# An antibody Fv against a Patescibacteria helix-turn-helix protein

The starting design was an antibody Fv that sat across the helices and an intervening loop of an HTH cro/C1-type domain-containing protein from the Patescibacteria group. Every structure and binding outcome described here was computed rather than measured.

Target sequence: MKIKNITKKTLPPTVSVDEITSDFNDEDWKAVENERKYYNLVVSLRDLRHKIGLTQKELAEKANLPRATIIKVESGKRNATLETLMHMAQAMGKDLMVGLR

Starting design: VH: DVQLQESGPSLVKPSQTLSLTCSVTGDSITNDEWSWIRKFPGNRLEYMGYVVDERNIFYNPSLKSRISITRDTSKNQYYLDLNSVTTEDTATYYCANGPLVYWGQGTLVTVSA VL: DIVLTQSPATLSVTPGNSVSLSCRASQSVSNFLHWYQQKSHESPRLLIKAASTLQSGIPSRFSGSGSGTDFTLSINSVETEDFGMYFCQQALQTPSTFGGGTKLEIK

A model of the two together, with the target as the first chain:
């Protein structure tokens, strides 16, 4: 596995995607797409938390999770387990829907 | 308990940069997101923006070319810089967390020649 | 931007009476609407989040209702410490916006 964790947090804003990806093979592209999909999910969870007016501390309490876990998940520094993401969503009145094809 | 305190000049001249500091005590600033709000004369409130970290910053589009919000985790502070101010930027400036649950006491900044 | 219109601009009430304050949005904000109180020389204080959820530490005489475009803050049996400004805020659409406020004053 040659893919590094490429997120908005690890790349300066001035670096073009083409410069970063010029030597990527098919496995590299799959890893980039998966990180993008995961990031969009955690941004959606953070956006929902803001919209309903919860602090990260309040969300942690409602989800029965450590506050540090919420902080690391929302910042994109940690790939959370599916169970963690489900608990965060449920604490905010949503169900996380996952499907395979 | 989390406490926020604004500091900076109370008087700024037109065309200069307004620079404010919010000092946070009772928690690390890495444990929340942090915002700036201002209240104009006449009781109009404006959400200026917030910072989560160096890569996750939101600015109100009305201010986007003039505003910068940054933080210094070693000092447990975050900052507002508003460039090219005019008298229309005269307001009471508040720091707060992102969802606006914790607020500072506010600081009046007057923009005048 | 979503415009929030608060009415009335000023509401005079005798302590002990109940009041309702209105906030109307220019388009639906679902239930992503919050209410704040601001007394003279103080910072705003969150009262109600998500249209109807009472913030911790806020007296139960405060309540919120509504969804979509029409929202109401109710204060049952107004107390002297309740006089001041009240603002609504929508958090659905960026940029988040505030209403113009209702001043609650003693009659």
């Amino acid at each position: 596995m040659k893919i590094k964790n490429i997120t908005k947090k690890t790349l300066p804003p001035t670096v073009s995607v083409d410069e970063i990806t010029s030597d990527f093979n098919d496995e590299d592209w799959k890893a980039v797409e998966n990180e993008r999909k995961y990031y969009n999910l955690v941004v959606s969870l953070r956006d929902l938390r803001h919209k309903i007016g919860l602090t990260q501390k309040e969300l942690a309490e409602k989800a029965n999770l450590p506050r540090a876990t919420i902080i690391k998940v929302e910042s994109g520094k940690r790939n959370a387990t599916l169970e963690t993401l489900m608990h965060m969503a449920q604490a905010m009145g949503k169900d996380l829907m996952v499907g395979l094809r | 308990d989390v406490q926020l305190q604004e500091s900076g000049p109370s008087l700024v001249k037109p065309s200069q940069t307004l620079s404010l500091t919010c000092s946070v005590t009772g928690d690390s600033i890495t444990n929340d997101e942090w915002s700036w709000i201002r209240k104009f004369p006449g009781n109009r409130l404006e959400y200026m923006g917030y910072v989560v970290d160096e890569r996750n910053i939101f600015y109100n589009p009305s201010l986007k070319s003039r505003i910068s919000i940054t933080r210094d985790t070693s000092k447990n502070q975050y900052y507002l810089d508003l460039n090219s101010v005019t008298t229309e930027d005269t307001a009471t400036y508040y720091c707060a967390n992102g969802p606006l649950v914790y607020w500072g006491q506010g600081t009046l900044v007057t923009v005048s020649a | 931007d979503i415009v929030l219109t608060q009415s009335p601009a000023t509401l005079s009430v005798t302590p002990g009476n109940s009041v309702s304050l209105s906030c109307r949005a220019s388009q639906s904000v679902s239930n992503f609407l919050h209410w704040y109180q601001q007394k003279s020389h103080e910072s705003p204080r969150l009262l109600i989040k998500a249209a109807s959820t009472l913030q911790s530490g806020i007296p139960s005489r405060f309540s919120g209702s509504g969804s979509g475009t029409d929202f109401t803050l109710s204060i049952n049996s107004v107390e002297t410490e309740d006089f001041g400004m009240y603002f609504c805020q929508q958090a659905l659409q960026t940029p988040s916006t505030f209403g113009g406020g209702t001043k609650l004053e003693i009659k």

Numbering runs sequentially along each chain. The heavy chain faced a largely basic surface. Heavy Asp27 and Glu33 formed salt bridges with target Arg67 and Arg49, respectively, heavy Val52 lay against target Arg46, and heavy CDR3 covered the target loop from Gly53 to Thr55. Light Phe32, His34 and Ala91 gathered around target Lys51 and Ile52, while light Lys49 paired with target Glu58. Each candidate was made from the best design so far, the incumbent, and compared with it.

## The heavy CDR2 loop

The heavy Arg55His variant was predicted to bind about as strongly as the starting design. Neither side chain kept a steady contact with the target, so there was apparently little to gain or lose, and arginine stayed.

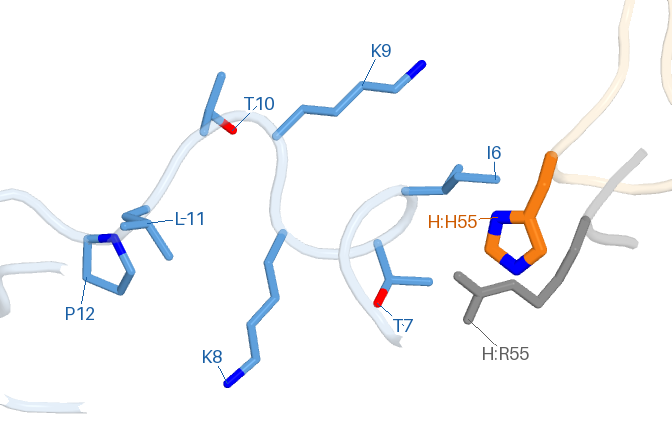
Heavy Arg55His near target Ile6 to Pro12, with the old side chain gray, the new one orange and target residues blue. Dashes in these pictures mark polar contacts in a single prediction; some don't hold up in repeat predictions, and the text doesn't count them.

With heavy Val52Glu, the binder was expected to bind far better. Valine had simply rested against target Arg46, whereas glutamate formed a salt bridge with it. The neighbors rearranged too: heavy Asp32 took over target Arg49 from heavy Glu33 and hydrogen-bonded to target His50, and the backbone of heavy Asn31 bonded to target Gln56. Heavy Glu33 escaped the like charge of target Glu74, although heavy Tyr50 lost its contact with target His50. The gain plausibly reflected this whole reorganization, and the candidate became the incumbent.

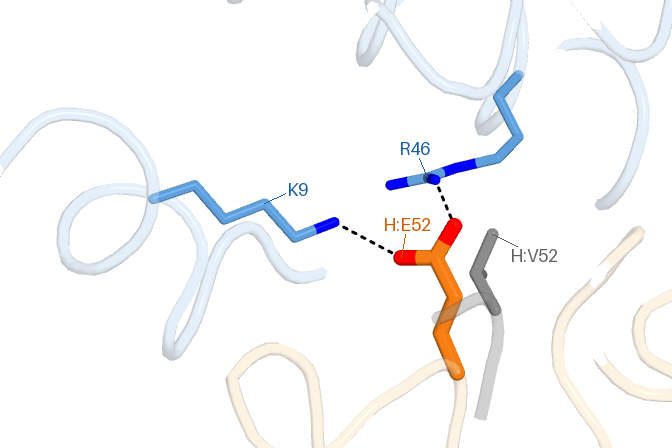
Heavy Val52Glu with target Lys9 and Arg46.

Computationally, the binder carrying heavy Asn56Asp bound comparably to the incumbent. Asparagine by now only grazed target Asn5 and Arg46, while aspartate made salt bridges with target Lys2 and Arg46 and leaned on Lys4. However, heavy Glu33 lost its hydrogen bond to target His50, which may have offset the new pairings. The change was not kept.

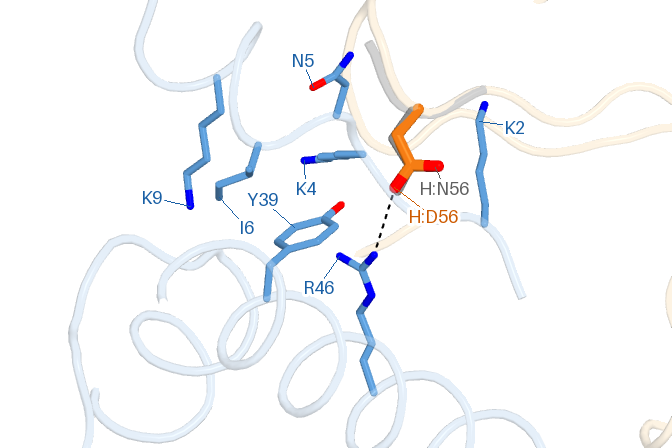
Heavy Asn56Asp with target Lys2, Lys4, Asn5 and Arg46.

## The light-chain loops and heavy CDR2

My read on light Ala91Ser was a large predicted loss in affinity. The alanine methyl in light CDR3 had fitted against target Lys51, and with serine the complex could not be placed reliably. A hydroxyl may be unwelcome beside the lysine's hydrocarbon stem, but there were no dependable new contacts to confirm that. Alanine stayed.

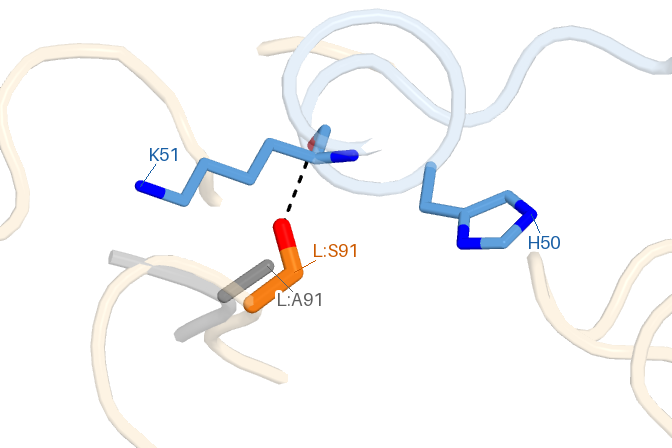
Light Ala91Ser with target His50 and Lys51.

The model suggested that heavy Asn56Leu left affinity far lower than before. Asparagine's glancing contacts gave way to an uncertain binding arrangement, and the change was dropped. Since aspartate had been tolerated, I would infer that this spot near target Arg46 suited a small polar group better than a branched hydrocarbon.

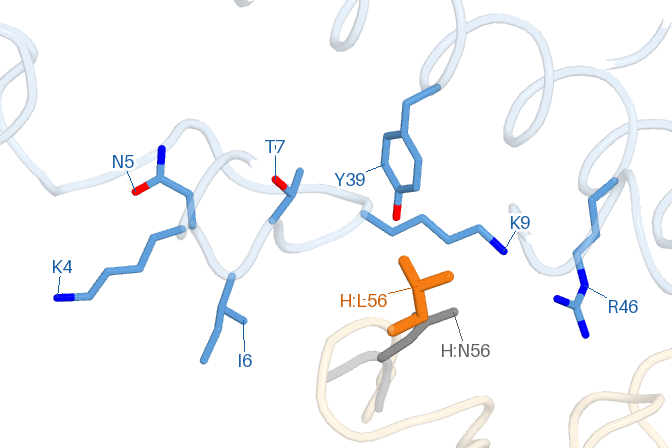
Heavy Asn56Leu with target Asn5, Tyr39 and Arg46.

Together, heavy Phe58Gly and light Phe32Tyr rendered the binder more potent in the prediction. Glycine gave up the heavy CDR2 ring's contact with target Lys2, while tyrosine in light CDR1 covered target Leu48, Lys51 and Ile52 as phenylalanine had. These contacts did not explain the gain, and neither change could be credited alone. Both passed into the new incumbent.

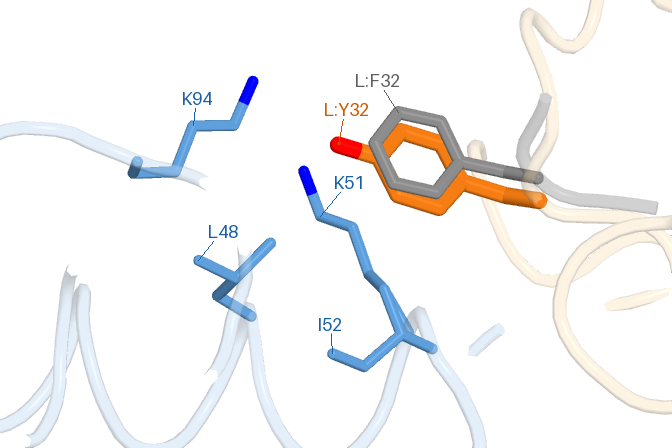
Light Phe32Tyr with target Leu48, Lys51, Ile52 and Lys94.

The light Leu92Pro variant was predicted to bind far less strongly and was discarded. Both residues merely brushed target Lys51, so direct contact offered no explanation. Proline restricts the backbone and removes its amide hydrogen, which may have strained the loop next to light Ala91.

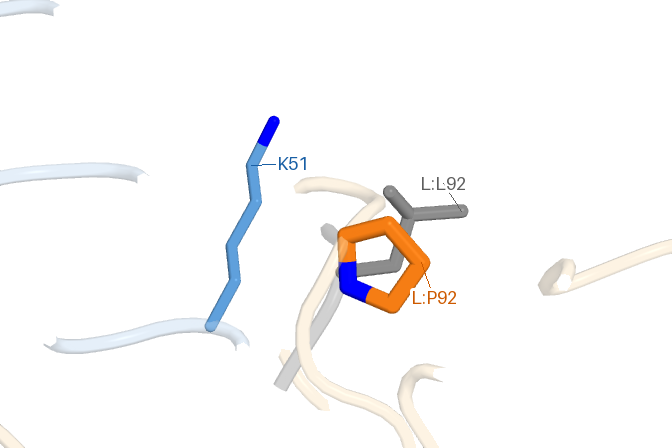
Light Leu92Pro with target Lys51.

With light Thr94Ser, the binder was expected to bind equally well. Neither residue engaged the target steadily from this part of light CDR3, so the lost methyl group apparently mattered little. Threonine was retained.

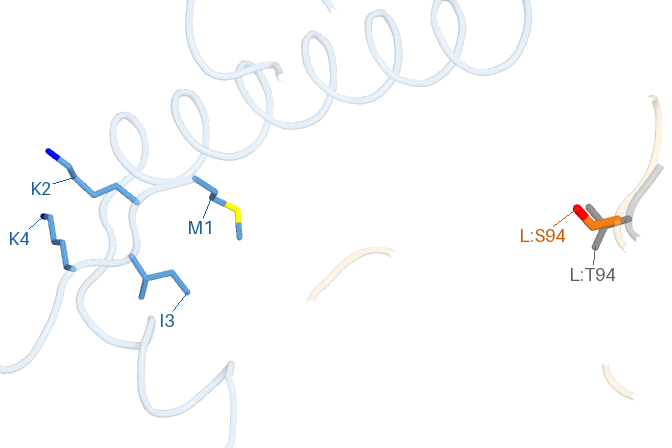
Light Thr94Ser with target Met1 to Lys4.

Computationally, the light Leu92Ile candidate bound on a par with the incumbent, which stayed. Isoleucine skimmed target Lys51 just as leucine had. That tolerance supported the idea that proline's problem lay in the backbone rather than in the loss of leucine's exact shape.

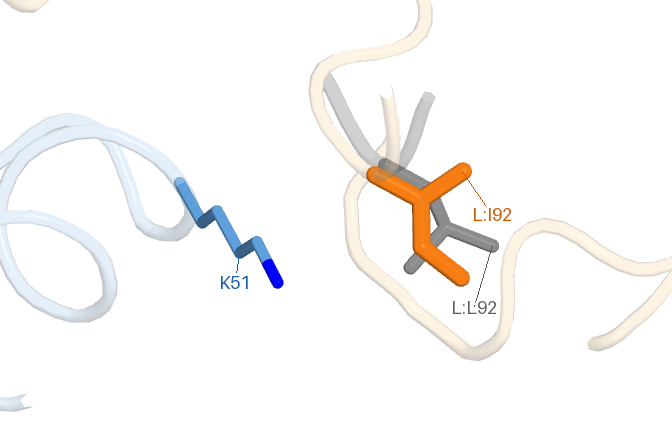
Light Leu92Ile with target Lys51.

## Around the target's arginines

My read on heavy Asp27Glu was no real difference in predicted affinity. The longer side chain in heavy CDR1 lost the salt bridge to target Arg67 and only just reached target Gln56. That particular bridge therefore seemed dispensable, at least while the residue remained acidic. Aspartate was kept.

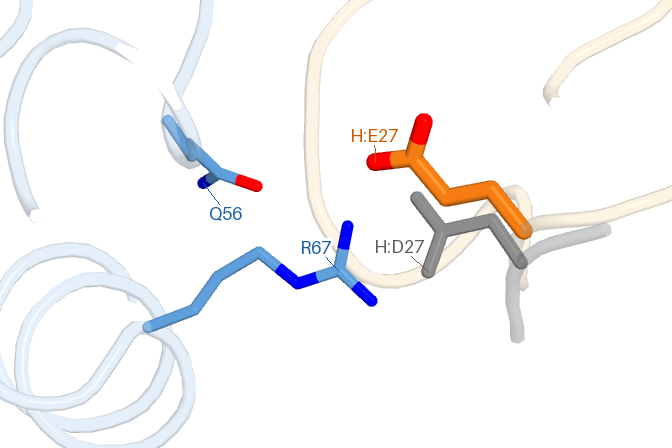
Heavy Asp27Glu with target Gln56 and Arg67.

The model suggested that heavy Asp27Leu lowered affinity sharply. Leucine made only a marginal contact with target Arg67, and packing was lost both between heavy Asp32 and target Gln56 and between light Ala91 and target Lys51. Glutamate had given up the same salt bridge harmlessly, so the likelier cause was the loss of charge or polarity, along with the loosening elsewhere. The candidate was dropped.

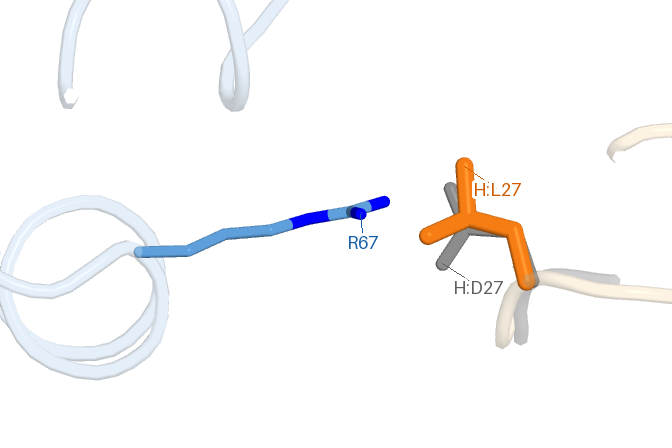
Heavy Asp27Leu with target Arg67.

Heavy Glu52Phe rendered the modelled binder more potent and was carried forward. The ring lay against target Arg46, giving up glutamate's salt bridge, but heavy Glu33 now paired with that arginine, and heavy Asn56 regained a hydrogen bond to target Tyr39. Aromatic faces suit arginine's flat, charged end. Taking valine, glutamate and phenylalanine together, I would infer that Arg46 favored a larger neighbor and an acidic partner, which did not have to be the same residue.

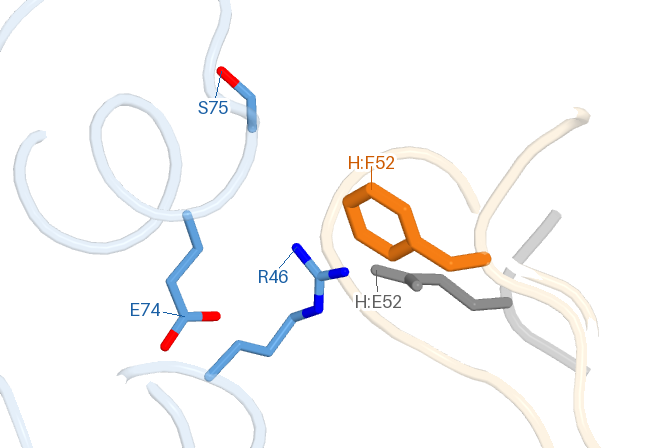
Heavy Glu52Phe with target Arg46, Glu74 and Ser75.

The variant combining heavy Glu33Leu and light Tyr32Phe was predicted to bind less strongly. Leucine touched target Arg46 and His50 but could supply neither glutamate's salt bridge to the former nor its hydrogen bond to the latter, and the binder shifted on the target. The light-chain ring kept its partners. The lost polar contacts were the natural suspect, although the changes were not separated, and neither was kept.

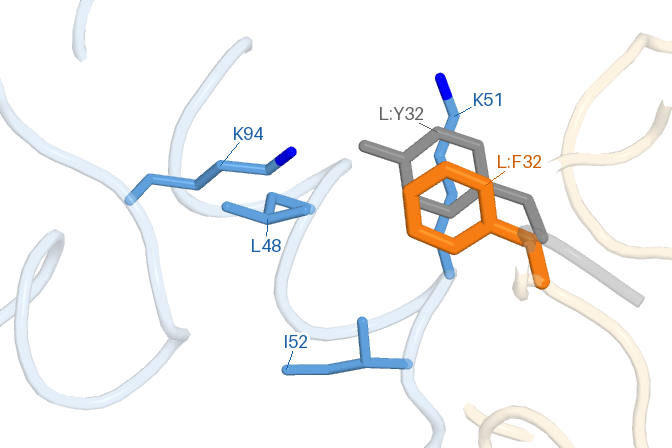
Light Tyr32Phe with target Leu48, Lys51, Ile52 and Lys94.

With heavy Asn56Asp and light Leu33Phe, the binder was expected to bind about as well as the incumbent. Aspartate preserved the hydrogen bond to target Tyr39 and added a salt bridge to target Arg46, while light position 33 had no lasting target contact in either form. An extra charge may have offered little to an arginine already paired with heavy Glu33. The incumbent stood.

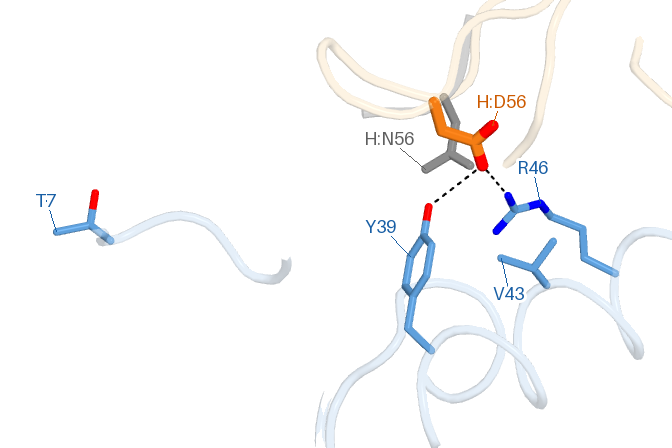
Heavy Asn56Asp with target Thr7, Tyr39, Val43 and Arg46.

Computationally, the binder carrying heavy Asp32Tyr and light Leu92Glu compared very unfavorably with the incumbent. Aspartate had held target Arg49 and His50 despite the nearby negative charge of target Glu74. Tyrosine abandoned those bonds, lying against target Gln56 and Ile71 and hydrogen-bonding to Arg67, and the binder moved. Light Glu92 turned a faint contact with target Lys51 into a salt bridge. I suspect the missing aspartate, but either change could have contributed, and both were dropped.

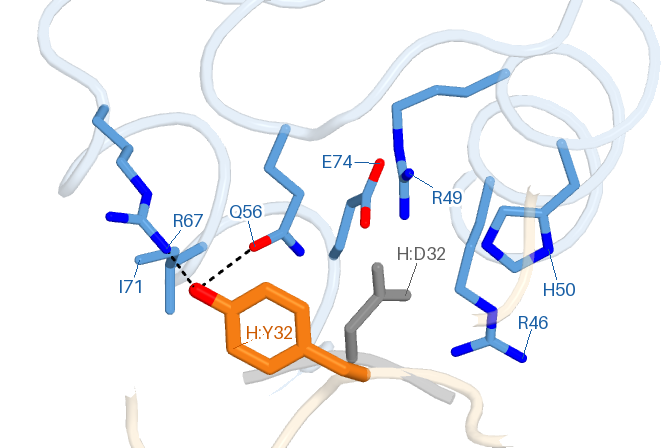
Heavy Asp32Tyr with target Arg49, His50, Gln56, Arg67, Ile71 and Glu74.

## The flanks of heavy CDR2 and CDR3

My read on heavy Ile57Leu was essentially unchanged predicted affinity. A slight touch on target Lys8 was exchanged for one on target Ile3, suggesting a peripheral position that contributed little either way. Isoleucine stayed.

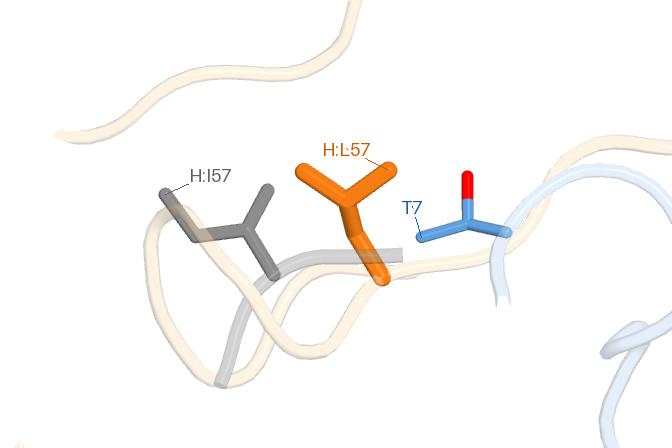
Heavy Ile57Leu with target Thr7.

The model suggested that heavy Asn97Phe left affinity lower than before. The ring pressed against target Thr55, which asparagine had scarcely reached, but the binder shifted. Backbone hydrogen bonding to target Gln56 passed from heavy Asn31 to heavy Asp32, which drew away from target Glu74 and lost its bond to target His50, while heavy Phe52 came against Glu74. Extra bulk in CDR3 seemed to have disturbed the seating of CDR1, and the change was not kept.

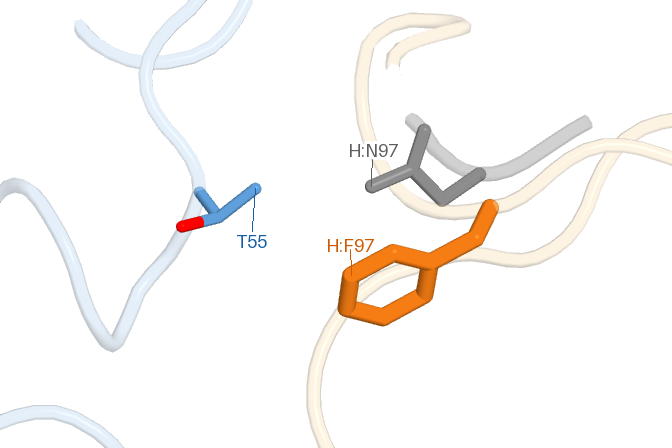
Heavy Asn97Phe with target Thr55.

## The interface as a whole

The best design was the incumbent established by heavy Glu52Phe. It differed from the start by heavy Val52Phe, heavy Phe58Gly and light Phe32Tyr, and was predicted to bind far better, with a confidently modelled interface.

Final design: VH: DVQLQESGPSLVKPSQTLSLTCSVTGDSITNDEWSWIRKFPGNRLEYMGYVFDERNIGYNPSLKSRISITRDTSKNQYYLDLNSVTTEDTATYYCANGPLVYWGQGTLVTVSA VL: DIVLTQSPATLSVTPGNSVSLSCRASQSVSNYLHWYQQKSHESPRLLIKAASTLQSGIPSRFSGSGSGTDFTLSINSVETEDFGMYFCQQALQTPSTFGGGTKLEIK

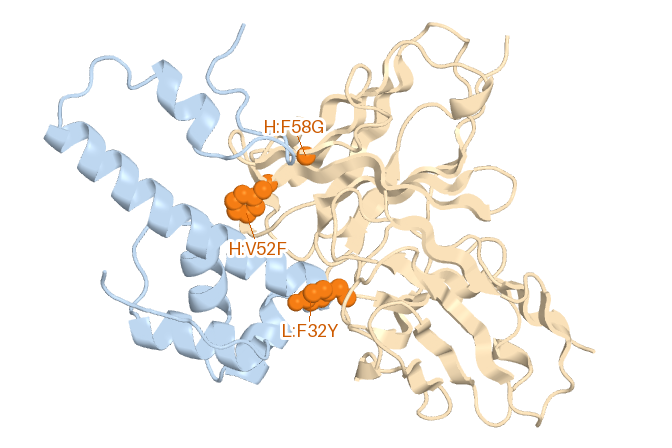
The final complex, with the target pale blue, the binder pale orange and side chains that differ from the start as orange spheres.

The predictions favored a binder that met target Arg46, Arg49 and His50 with acids at heavy 32 and 33 and an aromatic ring at heavy 52. They also favored an acid of either length at heavy 27, near target Arg67, and a small polar residue at heavy 56, near target Tyr39. On the light chain, an aromatic residue at 32 and alanine at 91 suited the patch around target Lys51, with the tyrosine's benefit seen only alongside glycine at heavy 58. Heavy Pro99, Val101 and Tyr102 covered the target's Gly53 to Thr55 loop, and light His34 and Lys49 supplied polar contacts, although none of these was varied.

The predictions disfavored leucine at heavy 27 or 56, serine at light 91, proline at light 92 and a bulky ring at heavy 97, as well as the paired changes that removed an acid from heavy 32 or 33. An added salt bridge did not reliably raise predicted affinity, so each new contact was best judged by what happened to the contacts around it.